Client: The target is the general stress protein FMN-binding split barrel domain-containing protein from the Bacteroidota/Chlorobiota group.

Target sequence: MGAKHIDQMISIARAIMKEADYCFFMTHGESGEINARLMHPFEPDSEFNIWLGASPNSRKVREILHQNKVTLAFINPRSTAYVTLVGTAGLDSTAELKRKYWRSYWSDMYPGGPDTNEYVLIKVAPERIEFMNFANSALPQPYGLKPNGLQRKDGVWIEIESRDAL

Starting minibinder sequence: GVSEEAKEERYDLIEFIYMNKEQGNVRNELVASAFEEVLQFLRQNRDVSAEKLLRLLRLLQKLLDAEESEEEKVVEEIRDVMSS

Backbone model:
Amino acid sequence: MGAKHIDQMISIARAIMKEADYCFFMTHGESGEINARLMHPFEPDSEFNIWLGASPNSRKVREILHQNKVTLAFINPRSTAYVTLVGTAGLDSTAELKRKYWRSYWSDMYPGGPDTNEYVLIKVAPERIEFMNFANSALPQPYGLKPNGLQRKDGVWIEIESRDAL
Amino acid sequence: GVSEEAKEERYDLIEFIYMNKEQGNVRNELVASAFEEVLQFLRQNRDVSAEKLLRLLRLLQKLLDAEESEEEKVVEEIRDVMSS
Repeated sequence: MGAKHIDQMISIARAIMKEADYCFFMTHGESGEINARLMHPFEPDSEFNIWLGASPNSRKVREILHQNKVTLAFINPRSTAYVTLVGTAGLDSTAELKRKYWRSYWSDMYPGGPDTNEYVLIKVAPERIEFMNFANSALPQPYGLKPNGLQRKDGVWIEIESRDAL
Repeated sequence: GVSEEAKEERYDLIEFIYMNKEQGNVRNELVASAFEEVLQFLRQNRDVSAEKLLRLLRLLQKLLDAEESEEEKVVEEIRDVMSS
């Protein structure tokens, strides 16, 4: 039952992220602030890595190169659901991956297509997720205000107490 | 040349356009036409200043928030910025 429970939690988190579609991508600023911007990530891969497209000269990429811990927030106000993901970000310029992780409308941003050197991938390796879904809370705590938490360790998800419980 | 600031503002504006179209926030033909006009302007003009890009973003948001009776006036403001 423990493995099926974690699989159910992961499936709920994936569904929330898919419905939200966009996320706030949060990086550490030079002066100690958190900088956030809206981004259009791809659905998590089989290892729950999050892939995003970016310009290699952007502020977000510069900030990741300085401090690679990032937070992503997926919010769907329609269902009153959210996922937060903490992970480690890195850059990937692999040509095959850049073609795989490409949206057609991005030709308006990157006219050379996915092979241009003005396009790079950000890969976020997940470390921890927290989520809540009031509209479909099969796993709620009292009052539905206690998020569910999962930590990624050695390729395995482990249920943890959410740090924002209460 | 195009500054790094202008590149980021251009990407933000393009993403704003596509996000609002995908989310169904473009409520009528006048608003849809204005969004498409800005997108075509961006396709045809690759070195637009960051200031003009920000003005266009603000006007598109103003258009989404406008009462129906004010929409045509905001569209004219958008067209004026693109032609200036």

Consultant: The structures and binding outcomes here are all computed predictions, and none is confirmed by measurement.

Client: Is the mutant with G1S and Y11R worse at binding the target than the starting design?

Consultant: No, it is predicted to be better, and it becomes the incumbent. In the binder's first helix, Tyr11 rests against target Met109 and Tyr110. Arg11 keeps those contacts while adding a hydrogen bond to the Met109 backbone and a salt bridge to target Glu118. Binder Glu4 also settles against target Asn57. Position 1 makes no lasting contact either way, so arginine's long stem and charged tip probably explain the gain, though the changes are not tested separately.

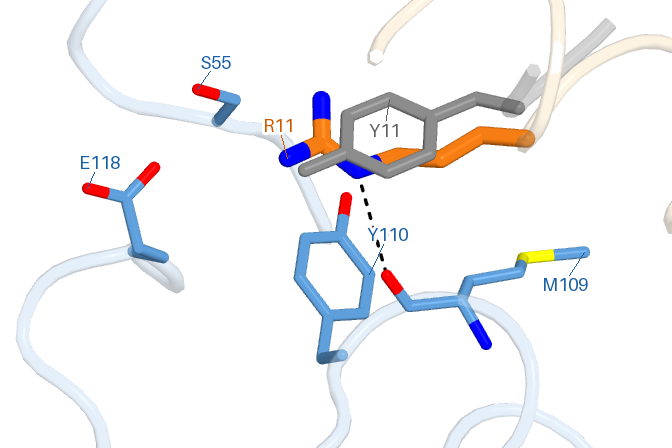
Y11R beside target Ser55, Met109, Tyr110 and Glu118, with the old side chain gray, the new one orange and target residues blue. Each close-up shows one of several predicted models, with close polar atoms joined by dashes; the text counts only contacts that most of the models share.

Client: Is S83A worth synthesizing if my goal is tighter binding?

Consultant: Probably not; predicted binding looks unchanged. Neither serine nor alanine at this spot in the binder's fourth helix engages the target, and the incumbent stays.

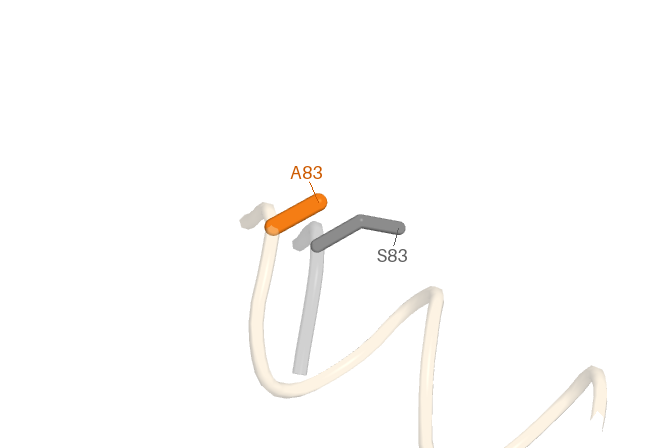
S83A, with no target residue close enough to draw.

Client: Is E4L expected to increase the binder's affinity?

Consultant: No; a decrease is expected. Glu4, early in the first helix, lies against target Asn57, which leucine only grazes. A branched hydrocarbon is plausibly a poorer partner for that polar amide, so Glu4 stays.

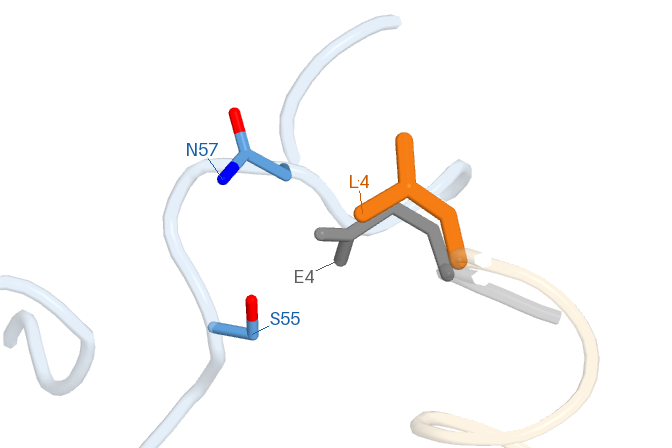
E4L near target Ser55 and Asn57.

Client: Is E4D with E8D something I'd regret ordering, binding-wise?

Consultant: Probably; predicted binding gets much worse. In the incumbent's first helix, Glu4 meets target Asn57 and Glu8 forms a salt bridge with target Lys60. Neither aspartate holds a contact. Aspartate keeps the charge but is one methylene shorter, which suggests that reach matters, although the loss cannot be divided between the positions.

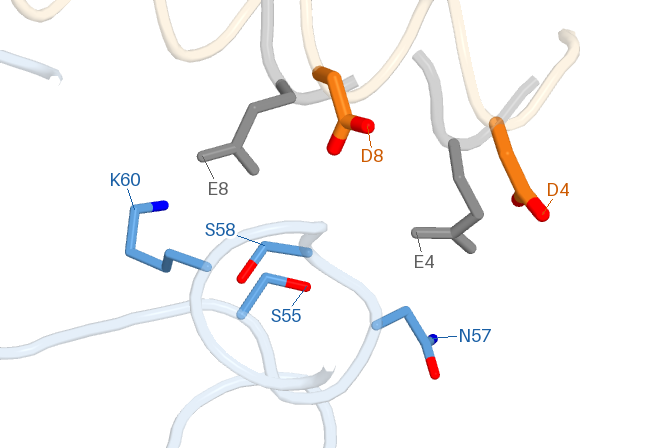
E4D and E8D with target Ser55, Asn57, Ser58 and Lys60.

Client: If we swap in R11W and E15M, does the binder hold onto the target any differently?

Consultant: Yes, it is predicted to lose much of its hold. Trp11 leans on target Trp106 and Met109 but gives up arginine's backbone hydrogen bond and its salt bridge to Glu118. A helical turn along, binder Glu15 hydrogen-bonds to target Tyr22 and Tyr105, whereas Met15 simply nestles against target Tyr22, Leu38 and Met39. Binder Lys7, Arg10 and Ile14 pick up extra packing, but that apparently cannot repay the lost polar bonds.

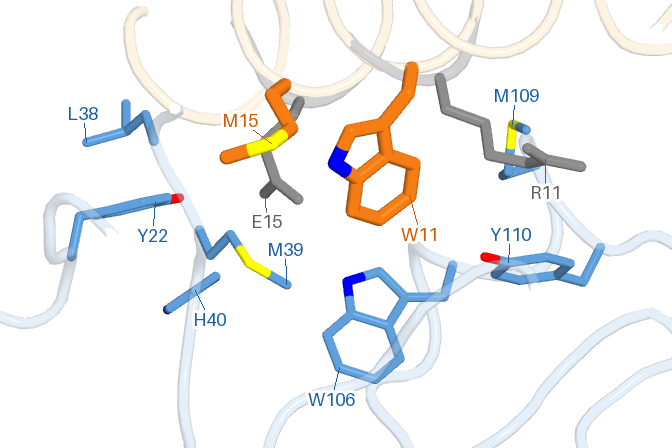
R11W and E15M among target residues including Tyr22, Leu38, Met39, Trp106 and Met109.

Client: Does E15Y with Y18H favour binding or disfavour it?

Consultant: It strongly disfavours it in the prediction. Tyr15 still touches target Tyr22 and Tyr105 and reaches His40, but glutamate's hydrogen bonds are gone. His18, also in the first helix, stays against target Tyr105 without the hydrogen bond that Tyr18 gives to target Asp108. Binder Glu4 also slips off Asn57, and Arg11 off Tyr110. The missing hydrogen bonds are a likely cause, though neither change can be blamed alone.

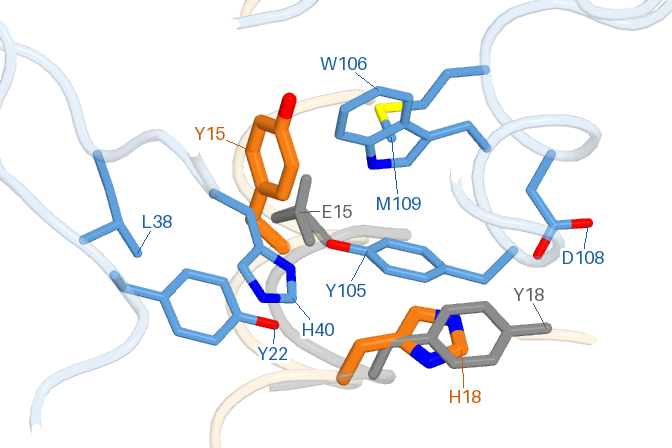
E15Y and Y18H with target residues including Tyr22, His40, Tyr105 and Asp108.

Client: Is the mutant with E4Q and M19S worse at binding than the incumbent?

Consultant: Yes, it is predicted to be far worse. Met19, in the first helix, covers target Tyr22 and Leu38, while the small, polar serine reaches only Tyr22. Gln4 merely brushes target Ser55 and Asn57, and the salt bridge from binder Glu8 to target Lys60 disappears. Lost hydrophobic contact and a looser start to the helix may both contribute.

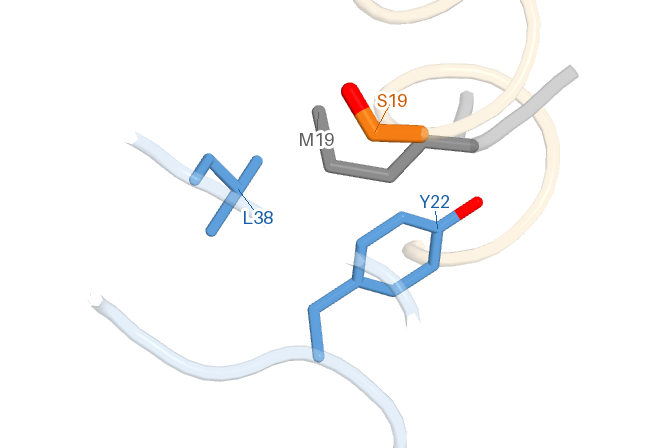
M19S beside target Tyr22 and Leu38.

Client: Would R46L be worth making for tighter binding?

Consultant: Probably not; computed binding is about the same. This binder loop residue sits against target Pro111 as either arginine or leucine, so the contact seems to need no charge. The incumbent keeps Arg46.

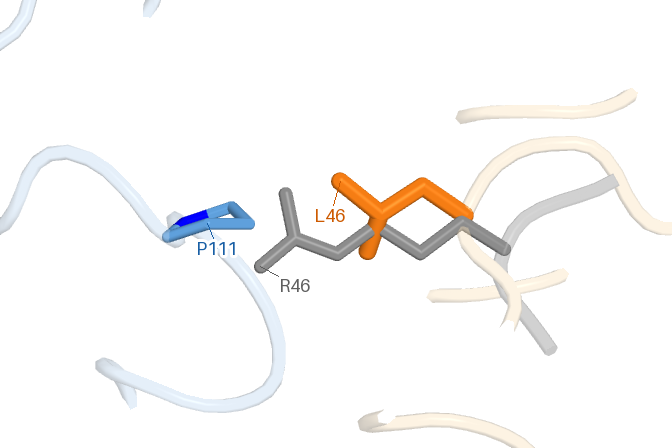
R46L next to target Pro111.

Client: Should I expect M19V with L39N to raise affinity?

Consultant: No; a large decrease is expected. Val19 retains target Tyr22 but loses Leu38. In the second helix, Leu39 just skims target Asp108, and Asn39 has no stable contact. Binder Glu8 also loses its salt bridge to Lys60, and Tyr18 its hydrogen bond to Asp108. Valine, like serine, may be too short for position 19, but each comes with a second change that could share the blame.

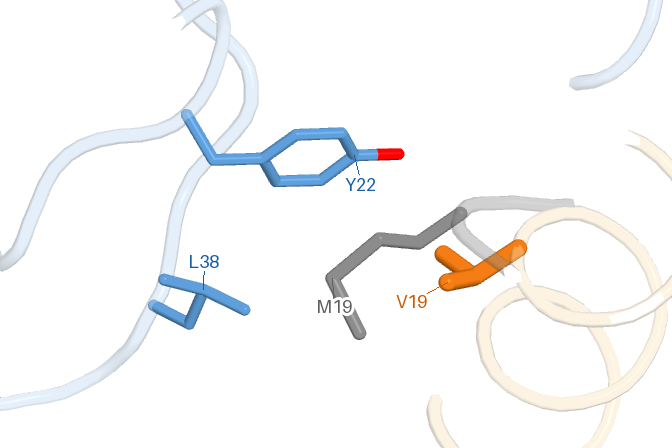
M19V beside target Tyr22 and Leu38.

Client: Would I regret ordering L53A?

Consultant: No, it improves predicted binding, and this mutant becomes the incumbent. Position 53 is in the binder's third helix, where neither leucine nor alanine makes a persistent contact with the target. The contacts do not explain this gain.

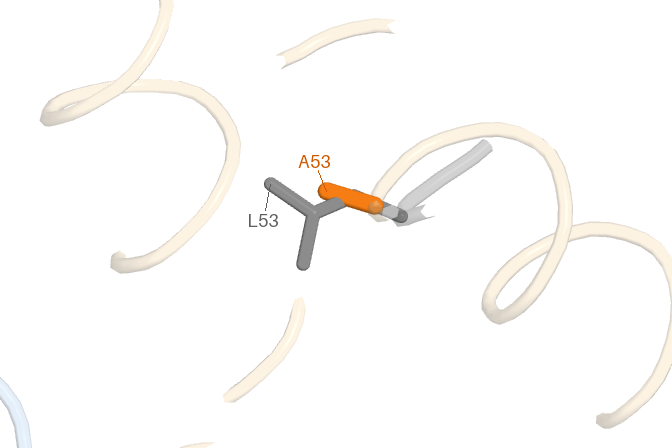
L53A, with no target residue near enough to show.

Client: If we put in E22R and E71Q, does the binder's grip change?

Consultant: Yes, it is predicted to hold on better, and both changes join the incumbent. Binder Glu22, late in the first helix, puts a negative charge near target Asp21. Arg22 turns that pairing into a salt bridge and also lies against target His40. Position 71, in the fourth helix, engages the target in neither form. Replacing repulsion with attraction is the likelier explanation, though no mutant isolates it.

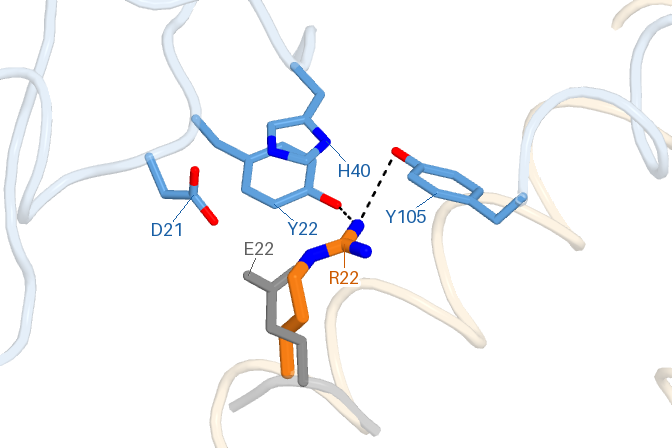
E22R with target Asp21, Tyr22, His40 and Tyr105.

Client: Does N20H with L30V favour binding or disfavour it?

Consultant: Neither, it seems from the prediction, so the incumbent stands. Binder position 20 in the first helix and position 30 in the second make no sustained target contact before or after. Being next to Met19 in sequence does not put a residue in the interface.

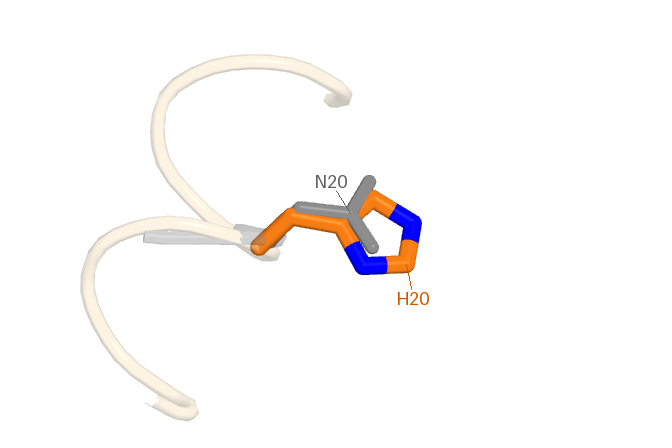
N20H, with no target residue within drawing range.

Client: Is the I14V mutant a worse binder than the incumbent?

Consultant: Yes, it is predicted to be worse. Ile14, midway along the first helix, fits against target Asp108 and Met109. Valine touches the same residues, and binder Lys7 gains packing against target Glu118, so no lost partner accounts for the drop. With one carbon fewer, valine may fill the space less snugly.

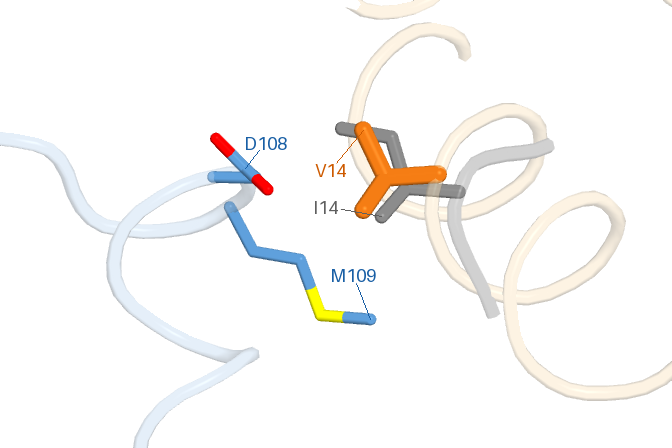
I14V against target Asp108 and Met109.

Client: Is L54A with D80A worth synthesizing for a tighter binder?

Consultant: Probably not; modelled binding looks unchanged, and neither change is kept. These positions, in the binder's third and fourth helices, have no regular contact with the target in either version. The benefit of alanine at neighbouring position 53 is not repeated in this pair.

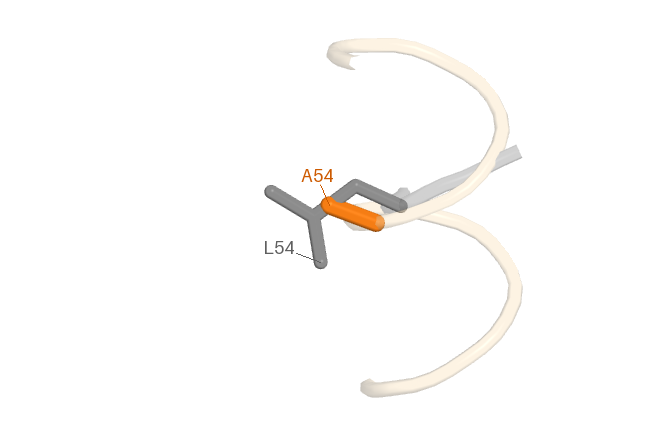
L54A, with no target residue close enough to appear.

Client: Is I14V together with E29P expected to increase affinity?

Consultant: No; a decrease is expected. Val14 again keeps isoleucine's partners, target Asp108 and Met109, while position 29 in the second helix stays out of the interface. Proline can disturb a helix, but I14V alone already lowers predicted binding, so there is no need to invoke that here.

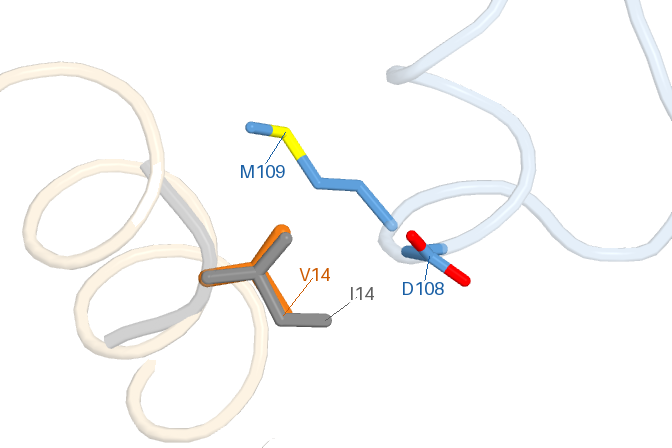
I14V alongside target Asp108 and Met109.

Client: Binding-wise, would I regret ordering N20H with E67P?

Consultant: Not really; predicted binding is unchanged. His20 again finds no firm partner on the target, and binder loop position 67 has none as glutamate or proline. The incumbent remains.

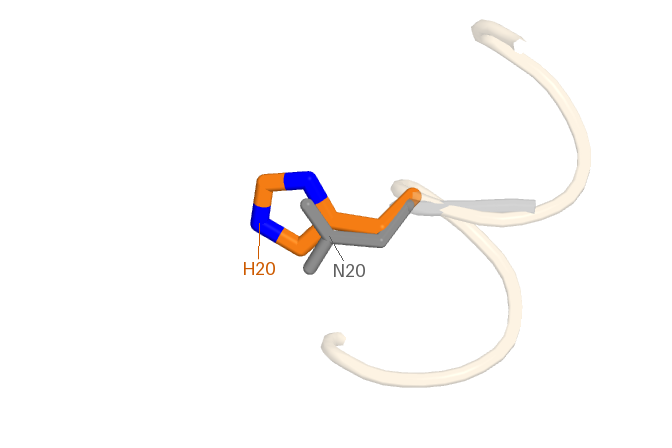
N20H, with no target residue near enough to include.

Client: With L56I and S83A swapped in, does the binder hold on any differently?

Consultant: Not really; it is predicted to hold about as before. Position 56 in the third helix and position 83 in the fourth lie outside the interface with either side chain, and these conservative changes are not carried forward.

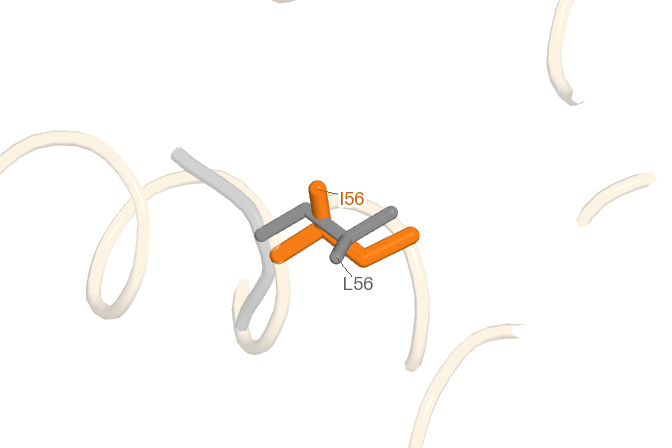
L56I, with no target residue close enough to be shown.

Client: Which design comes out best overall?

Consultant: The incumbent carrying G1S, Y11R, E22R, L53A and E71Q. It is predicted to bind far better than the starting design, and its interface is modelled with confidence.

Final sequence: SVSEEAKEERRDLIEFIYMNKRQGNVRNELVASAFEEVLQFLRQNRDVSAEKALRLLRLLQKLLDAEESEQEKVVEEIRDVMSS

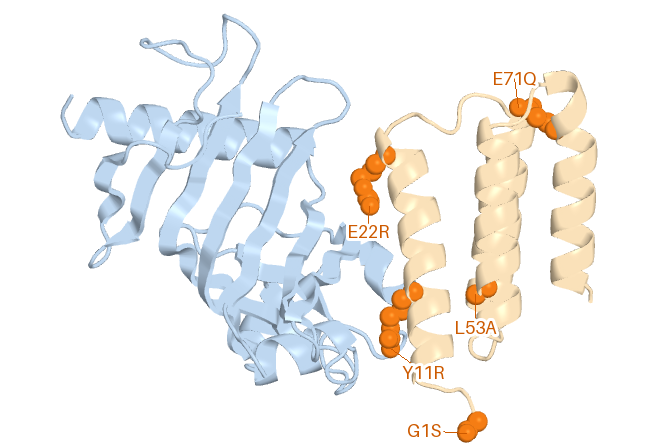
The whole final complex, with the target pale blue, the binder pale orange and side chains that differ from the start as orange spheres.

Client: What does this target want from a binder?

Consultant: The predictions favour an interface carried mainly by the first helix, combining close packing with polar bonds. At its centre, binder Ile14 fits against target Asp108 and Met109, Glu15 hydrogen-bonds to target Tyr22 and Tyr105, Tyr18 bonds to target Asp108, and the long, hydrophobic Met19 spans target Tyr22 and Leu38. Of these, only position 14 is tested alone.

On either side, they favour long, positive side chains facing the target's acids: Arg11 toward Glu118, joined by Lys7 in the final model, and Arg22 toward Asp21. Binder Arg10 and Arg43 engage the backbone and side chain of target Asp108, respectively, though neither is varied. Glutamate is preferred at position 4, by target Asn57, and possibly at 8, although its bridge to Lys60 is not among the final contacts. Position 46 accepts arginine or leucine, and alanine is favoured at 53 for reasons the contacts leave open.

The predictions argue against shortening the first helix's contact residues, trading its hydrogen bonds and salt bridges for bulk, or placing a negative charge beside target Asp21.